# Side-chain edits in a minibinder against a cyanobacterial Knr4/Smi1-like protein

## The starting design

The target is a Knr4/Smi1-like domain-containing protein from Cyanobacteriota, possibly a single domain of it, and the binder is a 70-residue minibinder with three helices. All structures here are predicted, and the effect of each sequence change is inferred from computation rather than measured.

Target: MKQLFQPRNPLVRTFAQSLKRYCPDAQNLLNSGAIETEIDLFKNRYQQSLPETFYDFYRWYNGSAYESSENKWLLPFEHGRSILSLASIVKEKKNWDTQSQVYFQEWQPGEYWNKAWIPFMKVDDLWLRVVDTKGCFDGVPGQIISFECKNEPLRSIECDSFDKWLETVIAKIELECLFKEFHEIGLEEEKAIFAIDKRINPNRHSVELEPRIT

Starting binder: MRYRRISELEMREFIFLMANGEVSEDELRDFRRRLKRYLRHLGGRSRLMERYLRYIEDYMRERGIEVDDD

The binder's N-terminal loop lies along target residues 151–154 and the strand bearing Ser206 and Glu208. Helix 1 crosses the target helix that carries Lys191 and Phe194, helix 2 reaches target Trp127 and Glu148, and helix 3 runs from target His79 and Asp124 to Phe182 and Leu187. Every edit is to the binder, and each mutant is built on and compared with the current lead, the best design so far.

## Helix 1 and the flanking loops

Given Ile6Val and Ala19Asn, predicted binding drops sharply. The mutant has no reliable pose, so its contacts cannot be read. In the starting design, Ile6 only grazes the target, while Ala19 sits against target Lys191, where a larger, polar amide may fit poorly.

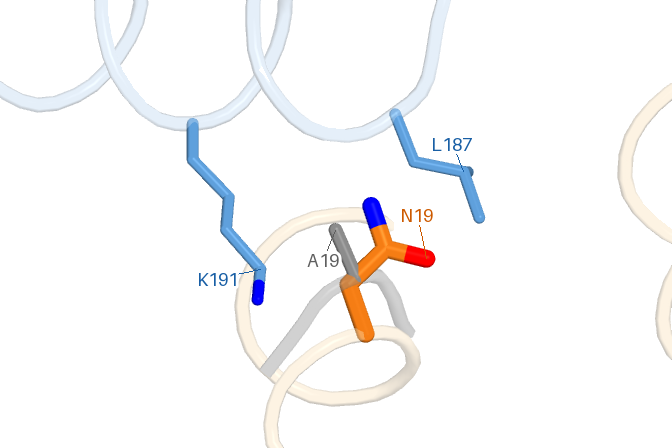
Ala19Asn beside target Leu187 and Lys191, with the old side chain gray, the new one orange and target residues blue. Only one of the repeated predictions is pictured each time, with dashes for its possible hydrogen bonds; the text follows the consensus of the predictions, so the two can differ.

Applied to the current lead, Arg2Gln, Arg12Tyr, Ile15Phe and Phe16Leu strongly disfavor predicted binding. No dependable pose emerges. The edits remove the arginines that pair with target Glu208 and Asp197, enlarge a marginal contact at position 15, and take away the ring lying against target Lys191 and Phe194. Any of these could contribute.

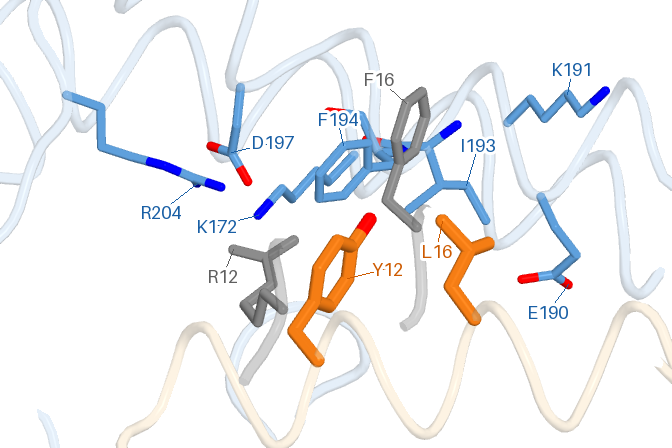
Arg12Tyr and Phe16Leu near target Lys191, Phe194, Asp197 and Arg204.

Relative to the current lead, Ile6Arg, Phe16Leu, Asn20Glu and Ser46Thr make the modelled interaction weaker. Placement is again uncertain. Ile6 and Ser46 have little contact to lose, and glutamate could in principle replace Asn20's hydrogen bond to target Lys191 with a salt bridge. The recurrence of Phe16Leu makes the missing ring a suspect.

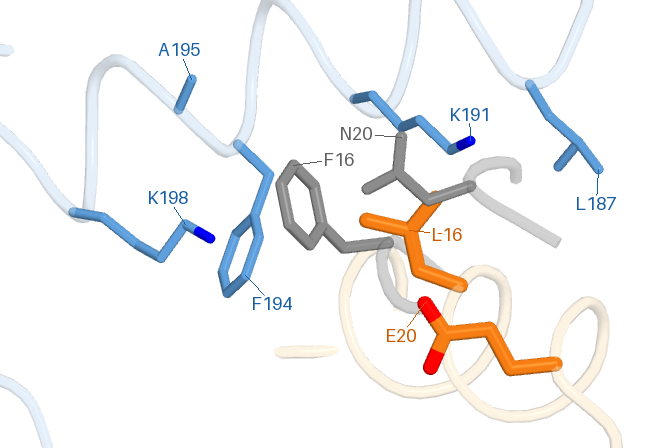
Phe16Leu and Asn20Glu near target Leu187, Lys191 and Phe194.

In silico, Glu8Gln, Leu9Val and Phe16Met should lower affinity. With no trustworthy pose, only the old contacts offer clues. Glutamine cannot keep Glu8's salt bridge to target Arg81, valine has less reach than Leu9 toward target Ser156, Arg204 and His205, and methionine lacks a ring. The starting design remains the current lead.

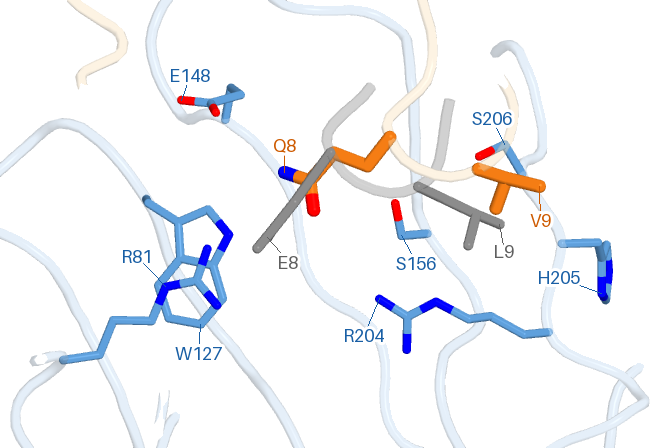
Glu8Gln and Leu9Val near target Arg81, Ser156, Arg204 and His205.

## The target's strands and the start of helix 3

With Ser7Thr, Tyr38Lys, Met49Phe and Arg51Leu, predicted binding rises sharply, and this mutant becomes the current lead. Lys38 trades tyrosine's contact with target Trp127 for salt bridges to target Glu148 and Glu152, a plausible match for this acidic patch. Phe49 shifts from Trp127 to Glu148, and Leu51 gives up target His79 but offers a nonpolar partner to target Phe182. Thr7 rests on target Glu152 and Leu154, while binder Glu10 takes over the hydrogen bond to target Ser206. The edits' shares cannot be separated.

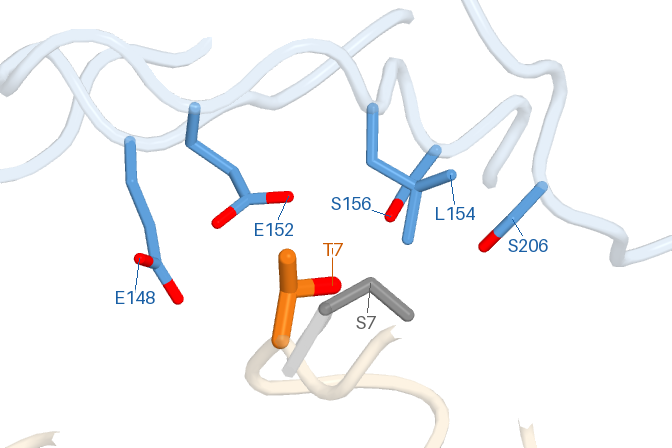
Ser7Thr near target Glu152, Leu154 and Ser206.

On the current lead, Arg4Val, Leu9Gln and Ile15Val are predicted to disfavor binding strongly. Val4 loses the salt bridge that Arg4 makes with target Glu208, and binder Glu10 loses its bond to target Ser206. Gln9 hydrogen-bonds to the backbone of target Arg204 but leaves Ser156, perhaps a poor exchange for leucine's fit. Position 15 stays marginal.

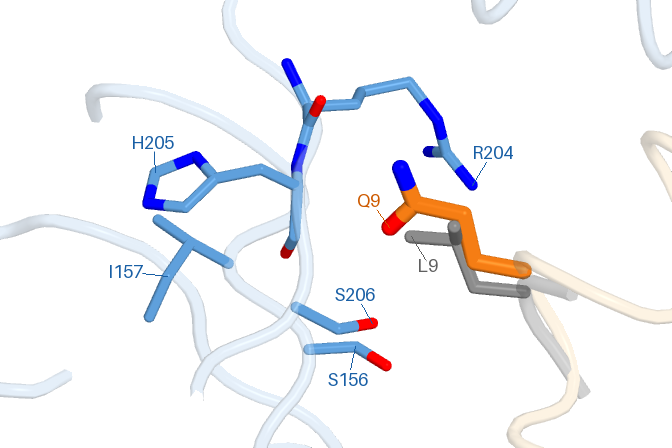
Leu9Gln beside target Ser156, Arg204 and His205.

Compared with the current lead, Thr7Pro, Glu8Tyr, Lys38Asn and Arg47Leu make the computed interaction much weaker. The binder has no settled position. The edits strip the charges that pair with target Arg81, Glu148, Glu152 and Asp124, and proline constrains the loop just ahead of helix 1, so several causes are possible.

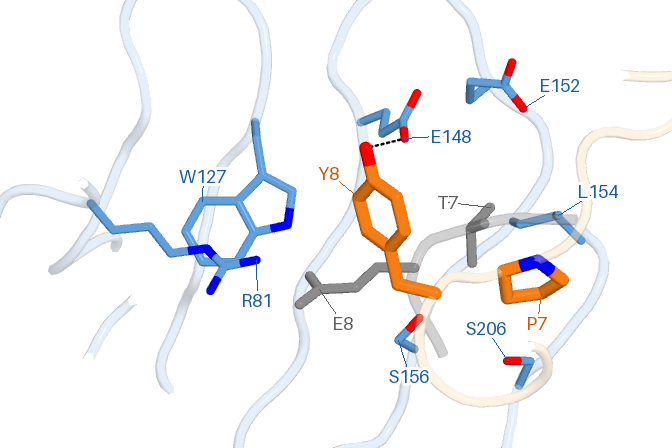
Thr7Pro and Glu8Tyr near target Arg81, Glu152 and Leu154.

In silico, Arg5Ile, Ile6Gln and Arg47Val should lower affinity substantially. Arg5's contacts with target Pro153, Leu154 and Glu208 vanish, as do Arg47's with target Trp73 and Asp124, and neither replacement finds a stable partner. Gln6 reaches target Leu154, which apparently does not compensate.

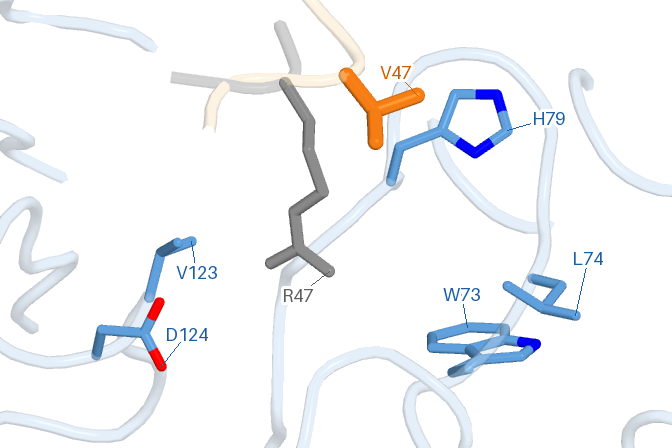
Arg47Val near target Trp73 and Asp124.

## Helix 3 and its surroundings

Given Leu48Met and Tyr55Leu, predicted binding rises, and both edits pass into the current lead. The longer, flexible Met48 keeps target His79 and also reaches Phe182. Leu55 drops tyrosine's hydrogen bond to the backbone of target Ile185 but stays against Gly186, Leu187 and Glu190, suggesting that nonpolar contact suffices here. Binder Phe16 and Leu51 also extend their contacts.

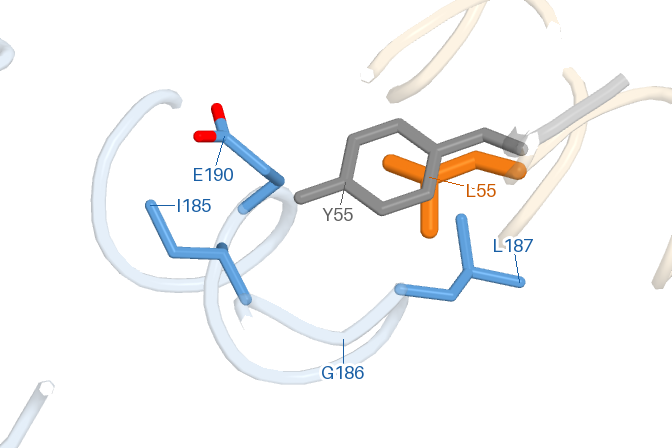
Tyr55Leu beside target Ile185, Gly186, Leu187 and Glu190.

Applied to the current lead, Glu8Val, Lys38Tyr and Leu55Gln strongly disfavor modelled binding. No credible pose results. Valine can make neither Glu8's salt bridge to target Arg81 nor its hydrogen bond to Trp127. Tyrosine removes the charge facing target Glu148 and Glu152, and glutamine puts a polar group where leucine meets target Leu187.

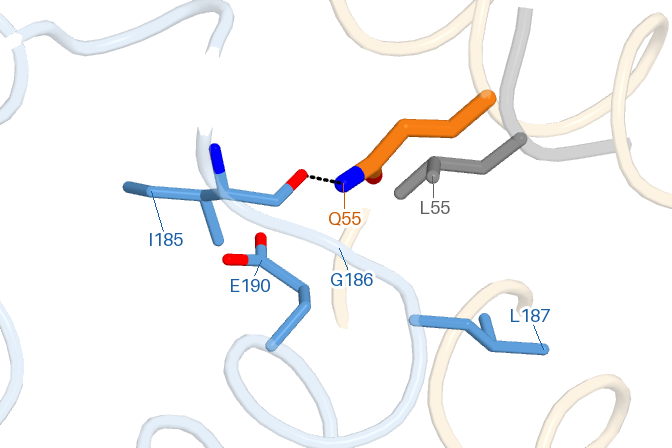
Leu55Gln beside target Gly186, Leu187 and Glu190.

Relative to the current lead, Arg5Phe, Glu8Gln and Arg47Lys make the predicted interaction weaker. Phe5 covers the same target residues as arginine but cannot form its salt bridge with Glu208. Gln8 holds target Arg81 by a hydrogen bond in place of a salt bridge, and binder Lys38 loses target Glu148. Lys47 keeps target Phe182 but exchanges Glu70, which Arg47 contacts in the current lead, for Trp73. Reduced charge pairing is a possible cause.

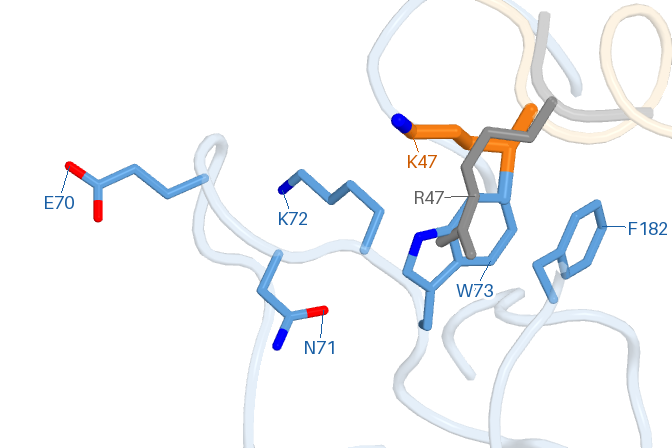
Arg47Lys near target Glu70, Trp73 and Phe182.

In silico, Arg47Pro and Asp69Ser should lower affinity markedly. Pro47 retains target Phe182 but loses Glu70, including a backbone hydrogen bond. Farther away, binder Phe16 loses target Lys191, Ala195 and Lys198. Position 69 has no lasting contact before or after, so any part it plays is unexplained.

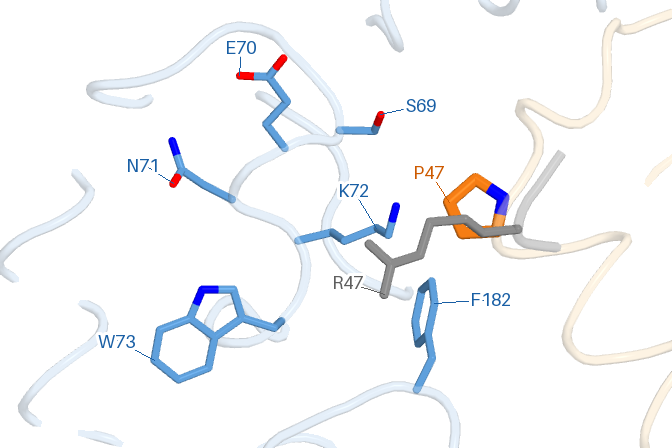
Arg47Pro near target Glu70 and Phe182.

With Arg47Pro, Glu50Lys and Asp68Pro, predicted binding rises, and the current lead takes all three. This time Pro47, at the start of helix 3 where proline is often tolerated, touches both target Glu70 and Phe182. Lys50 only brushes Glu70, but reversing the charge may suit that acidic neighbor. Pro68 stays off the interface, and binder Thr7 gains a hydrogen bond to target Ser156. The effect of Arg47Pro seems to depend on the accompanying edits.

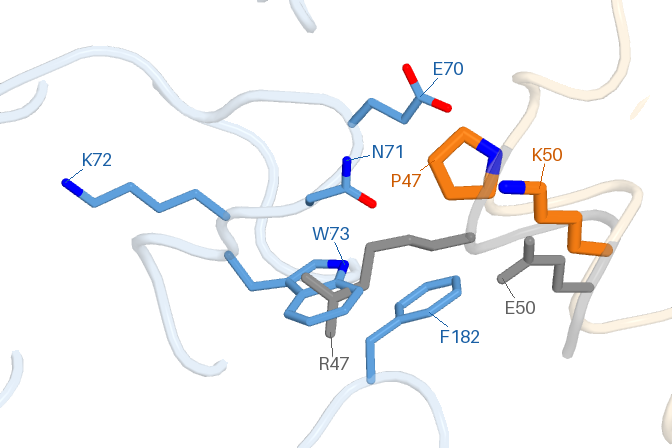
Arg47Pro and Glu50Lys near target Glu70 and Phe182.

## The N-terminal loop and the helical faces

On the current lead, Arg5Ile, Ser24Asn and His41Arg favor predicted binding, and all are carried forward. Ile5 gives up arginine's hydrogen bonds to target Ser206 but lies along Leu154, Ser206, Val207 and Glu208, while binder Thr7 gains a bond to Ser206. Arg41 turns a glancing contact into a salt bridge with target Glu152, and Asn24 makes no steady contact. Ile5 found no partner in an earlier mutant, so its fit probably depends on context.

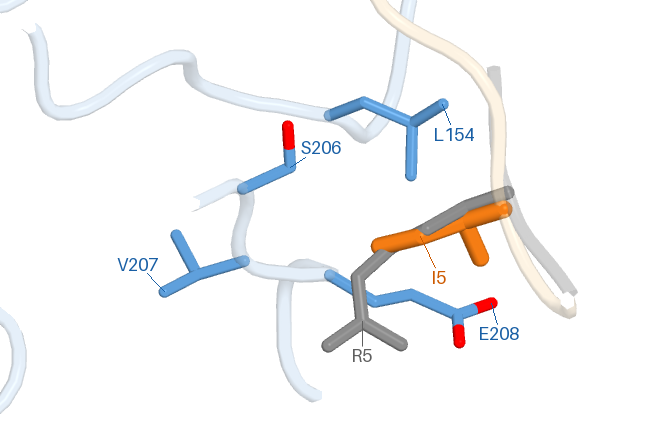
Arg5Ile beside target Leu154, Ser206, Val207 and Glu208.

Compared with the current lead, Glu10Gln, Phe16Ile, Arg45Asn and Lys50Ser make the modelled interaction far weaker. Arg45 and Lys50 both form salt bridges with target Glu70 in the current lead, and their short, neutral replacements lose them. Gln10 drops the hydrogen bond to target Ser206, and binder Ile5 slips off that strand. Ile16 keeps target Lys191 and Phe194, so the contacts point more toward the other edits.

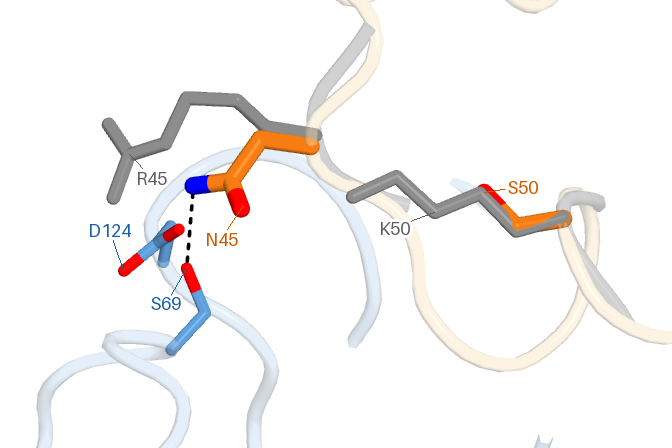
Arg45Asn and Lys50Ser near target Ser69 and Asp124, with the old binder laid onto the new pose.

In silico, Leu9Asp and Arg54Asp should lower affinity greatly. Asp9 gains a salt bridge to target Arg204 and touches Phe194, but abandons Ser156 and His205. Asp54 cannot donate Arg54's hydrogen bonds to the backbone of target His183 and Ile185. Binder Arg4 also loses target Glu208. The new charge pair appears not to repay these losses.

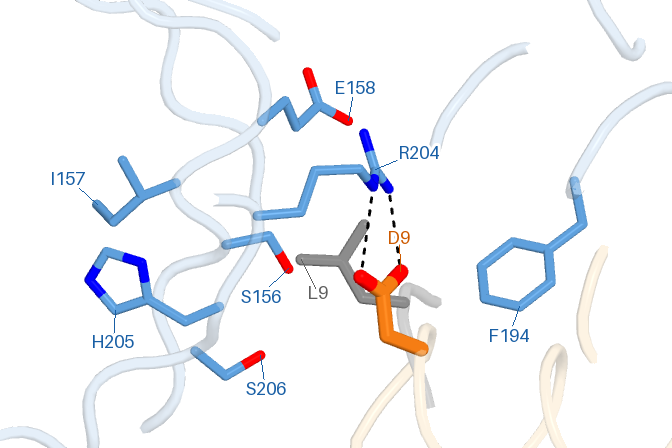
Leu9Asp near target Ser156, Phe194, Arg204 and His205.

Given Glu10Val, Leu42Ile, Leu51Gln and Tyr52Trp, predicted binding drops steeply. Val10 cannot hydrogen-bond to target Ser206 as glutamate does, Ile42 moves from target Glu148 to Glu152, and binder Thr7 and Ser46 lose their bonds to target Ser156 and Glu148. Gln51 keeps target Phe182 and adds a bond to the Ile185 backbone, while Trp52 preserves tyrosine's contacts with target Glu190. The lost hydrogen bonds offer the clearest explanation, though no edit is isolated.

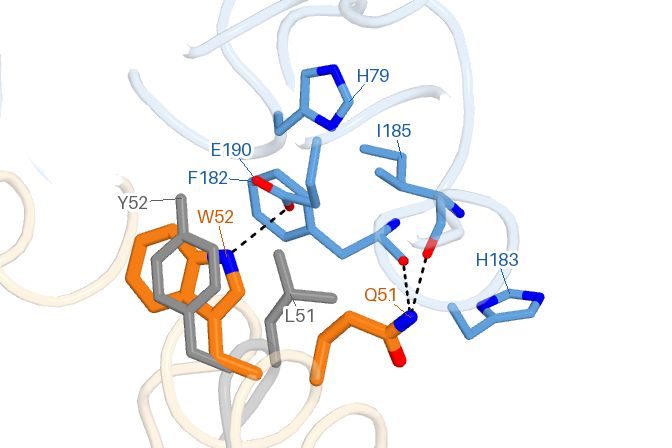
Leu51Gln and Tyr52Trp near target Phe182, Ile185 and Glu190.

## What the target wants from a binder

The best design is the lead established by Arg5Ile, Ser24Asn and His41Arg. It also carries Ser7Thr, Tyr38Lys, Arg47Pro, Leu48Met, Met49Phe, Glu50Lys, Arg51Leu, Tyr55Leu and Asp68Pro. Its interface is modelled with confidence, and its predicted binding is far better than the starting design's.

Final binder: MRYRIITELEMREFIFLMANGEVNEDELRDFRRRLKRKLRRLGGRSPMFKLYLRLIEDYMRERGIEVPDD

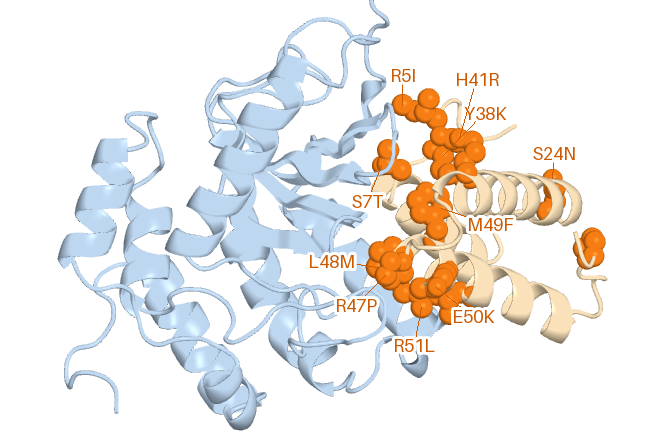
The final complex, with the target pale blue, the binder pale orange and side chains that differ from the start as orange spheres.

Because every mutant combines edits, preferences at single positions are inferences. The predictions favor positive side chains facing the target's glutamates: binder Arg4 at Glu208, Lys38 and Arg41 at Glu152, Arg45 and Lys50 at Glu70, and Arg12 at Glu190 and Asp197. They also favor binder Glu8 opposite target Arg81, and hydrogen bonds from binder Thr7 and Glu10 to target Ser206 and from binder Arg54 to the backbone of target His183 and Ile185.

Nonpolar side chains carry much of the rest: binder Ile5 and Leu9 on the target's strands, Phe16 against Lys191 and Phe194, Met48 and Leu51 on Phe182, and Leu55 over Gly186 and Glu190. Ile5 and Pro47 appear useful only in suitable surroundings.

The predictions argue against neutralizing Glu8, Glu10 or Lys38, replacing Leu9 with a smaller or polar residue, removing the ring of Phe16, and placing glutamine at position 51 or 55. Every mutant with one of these edits is predicted to bind less well than its lead, even when it gains a hydrogen bond or salt bridge.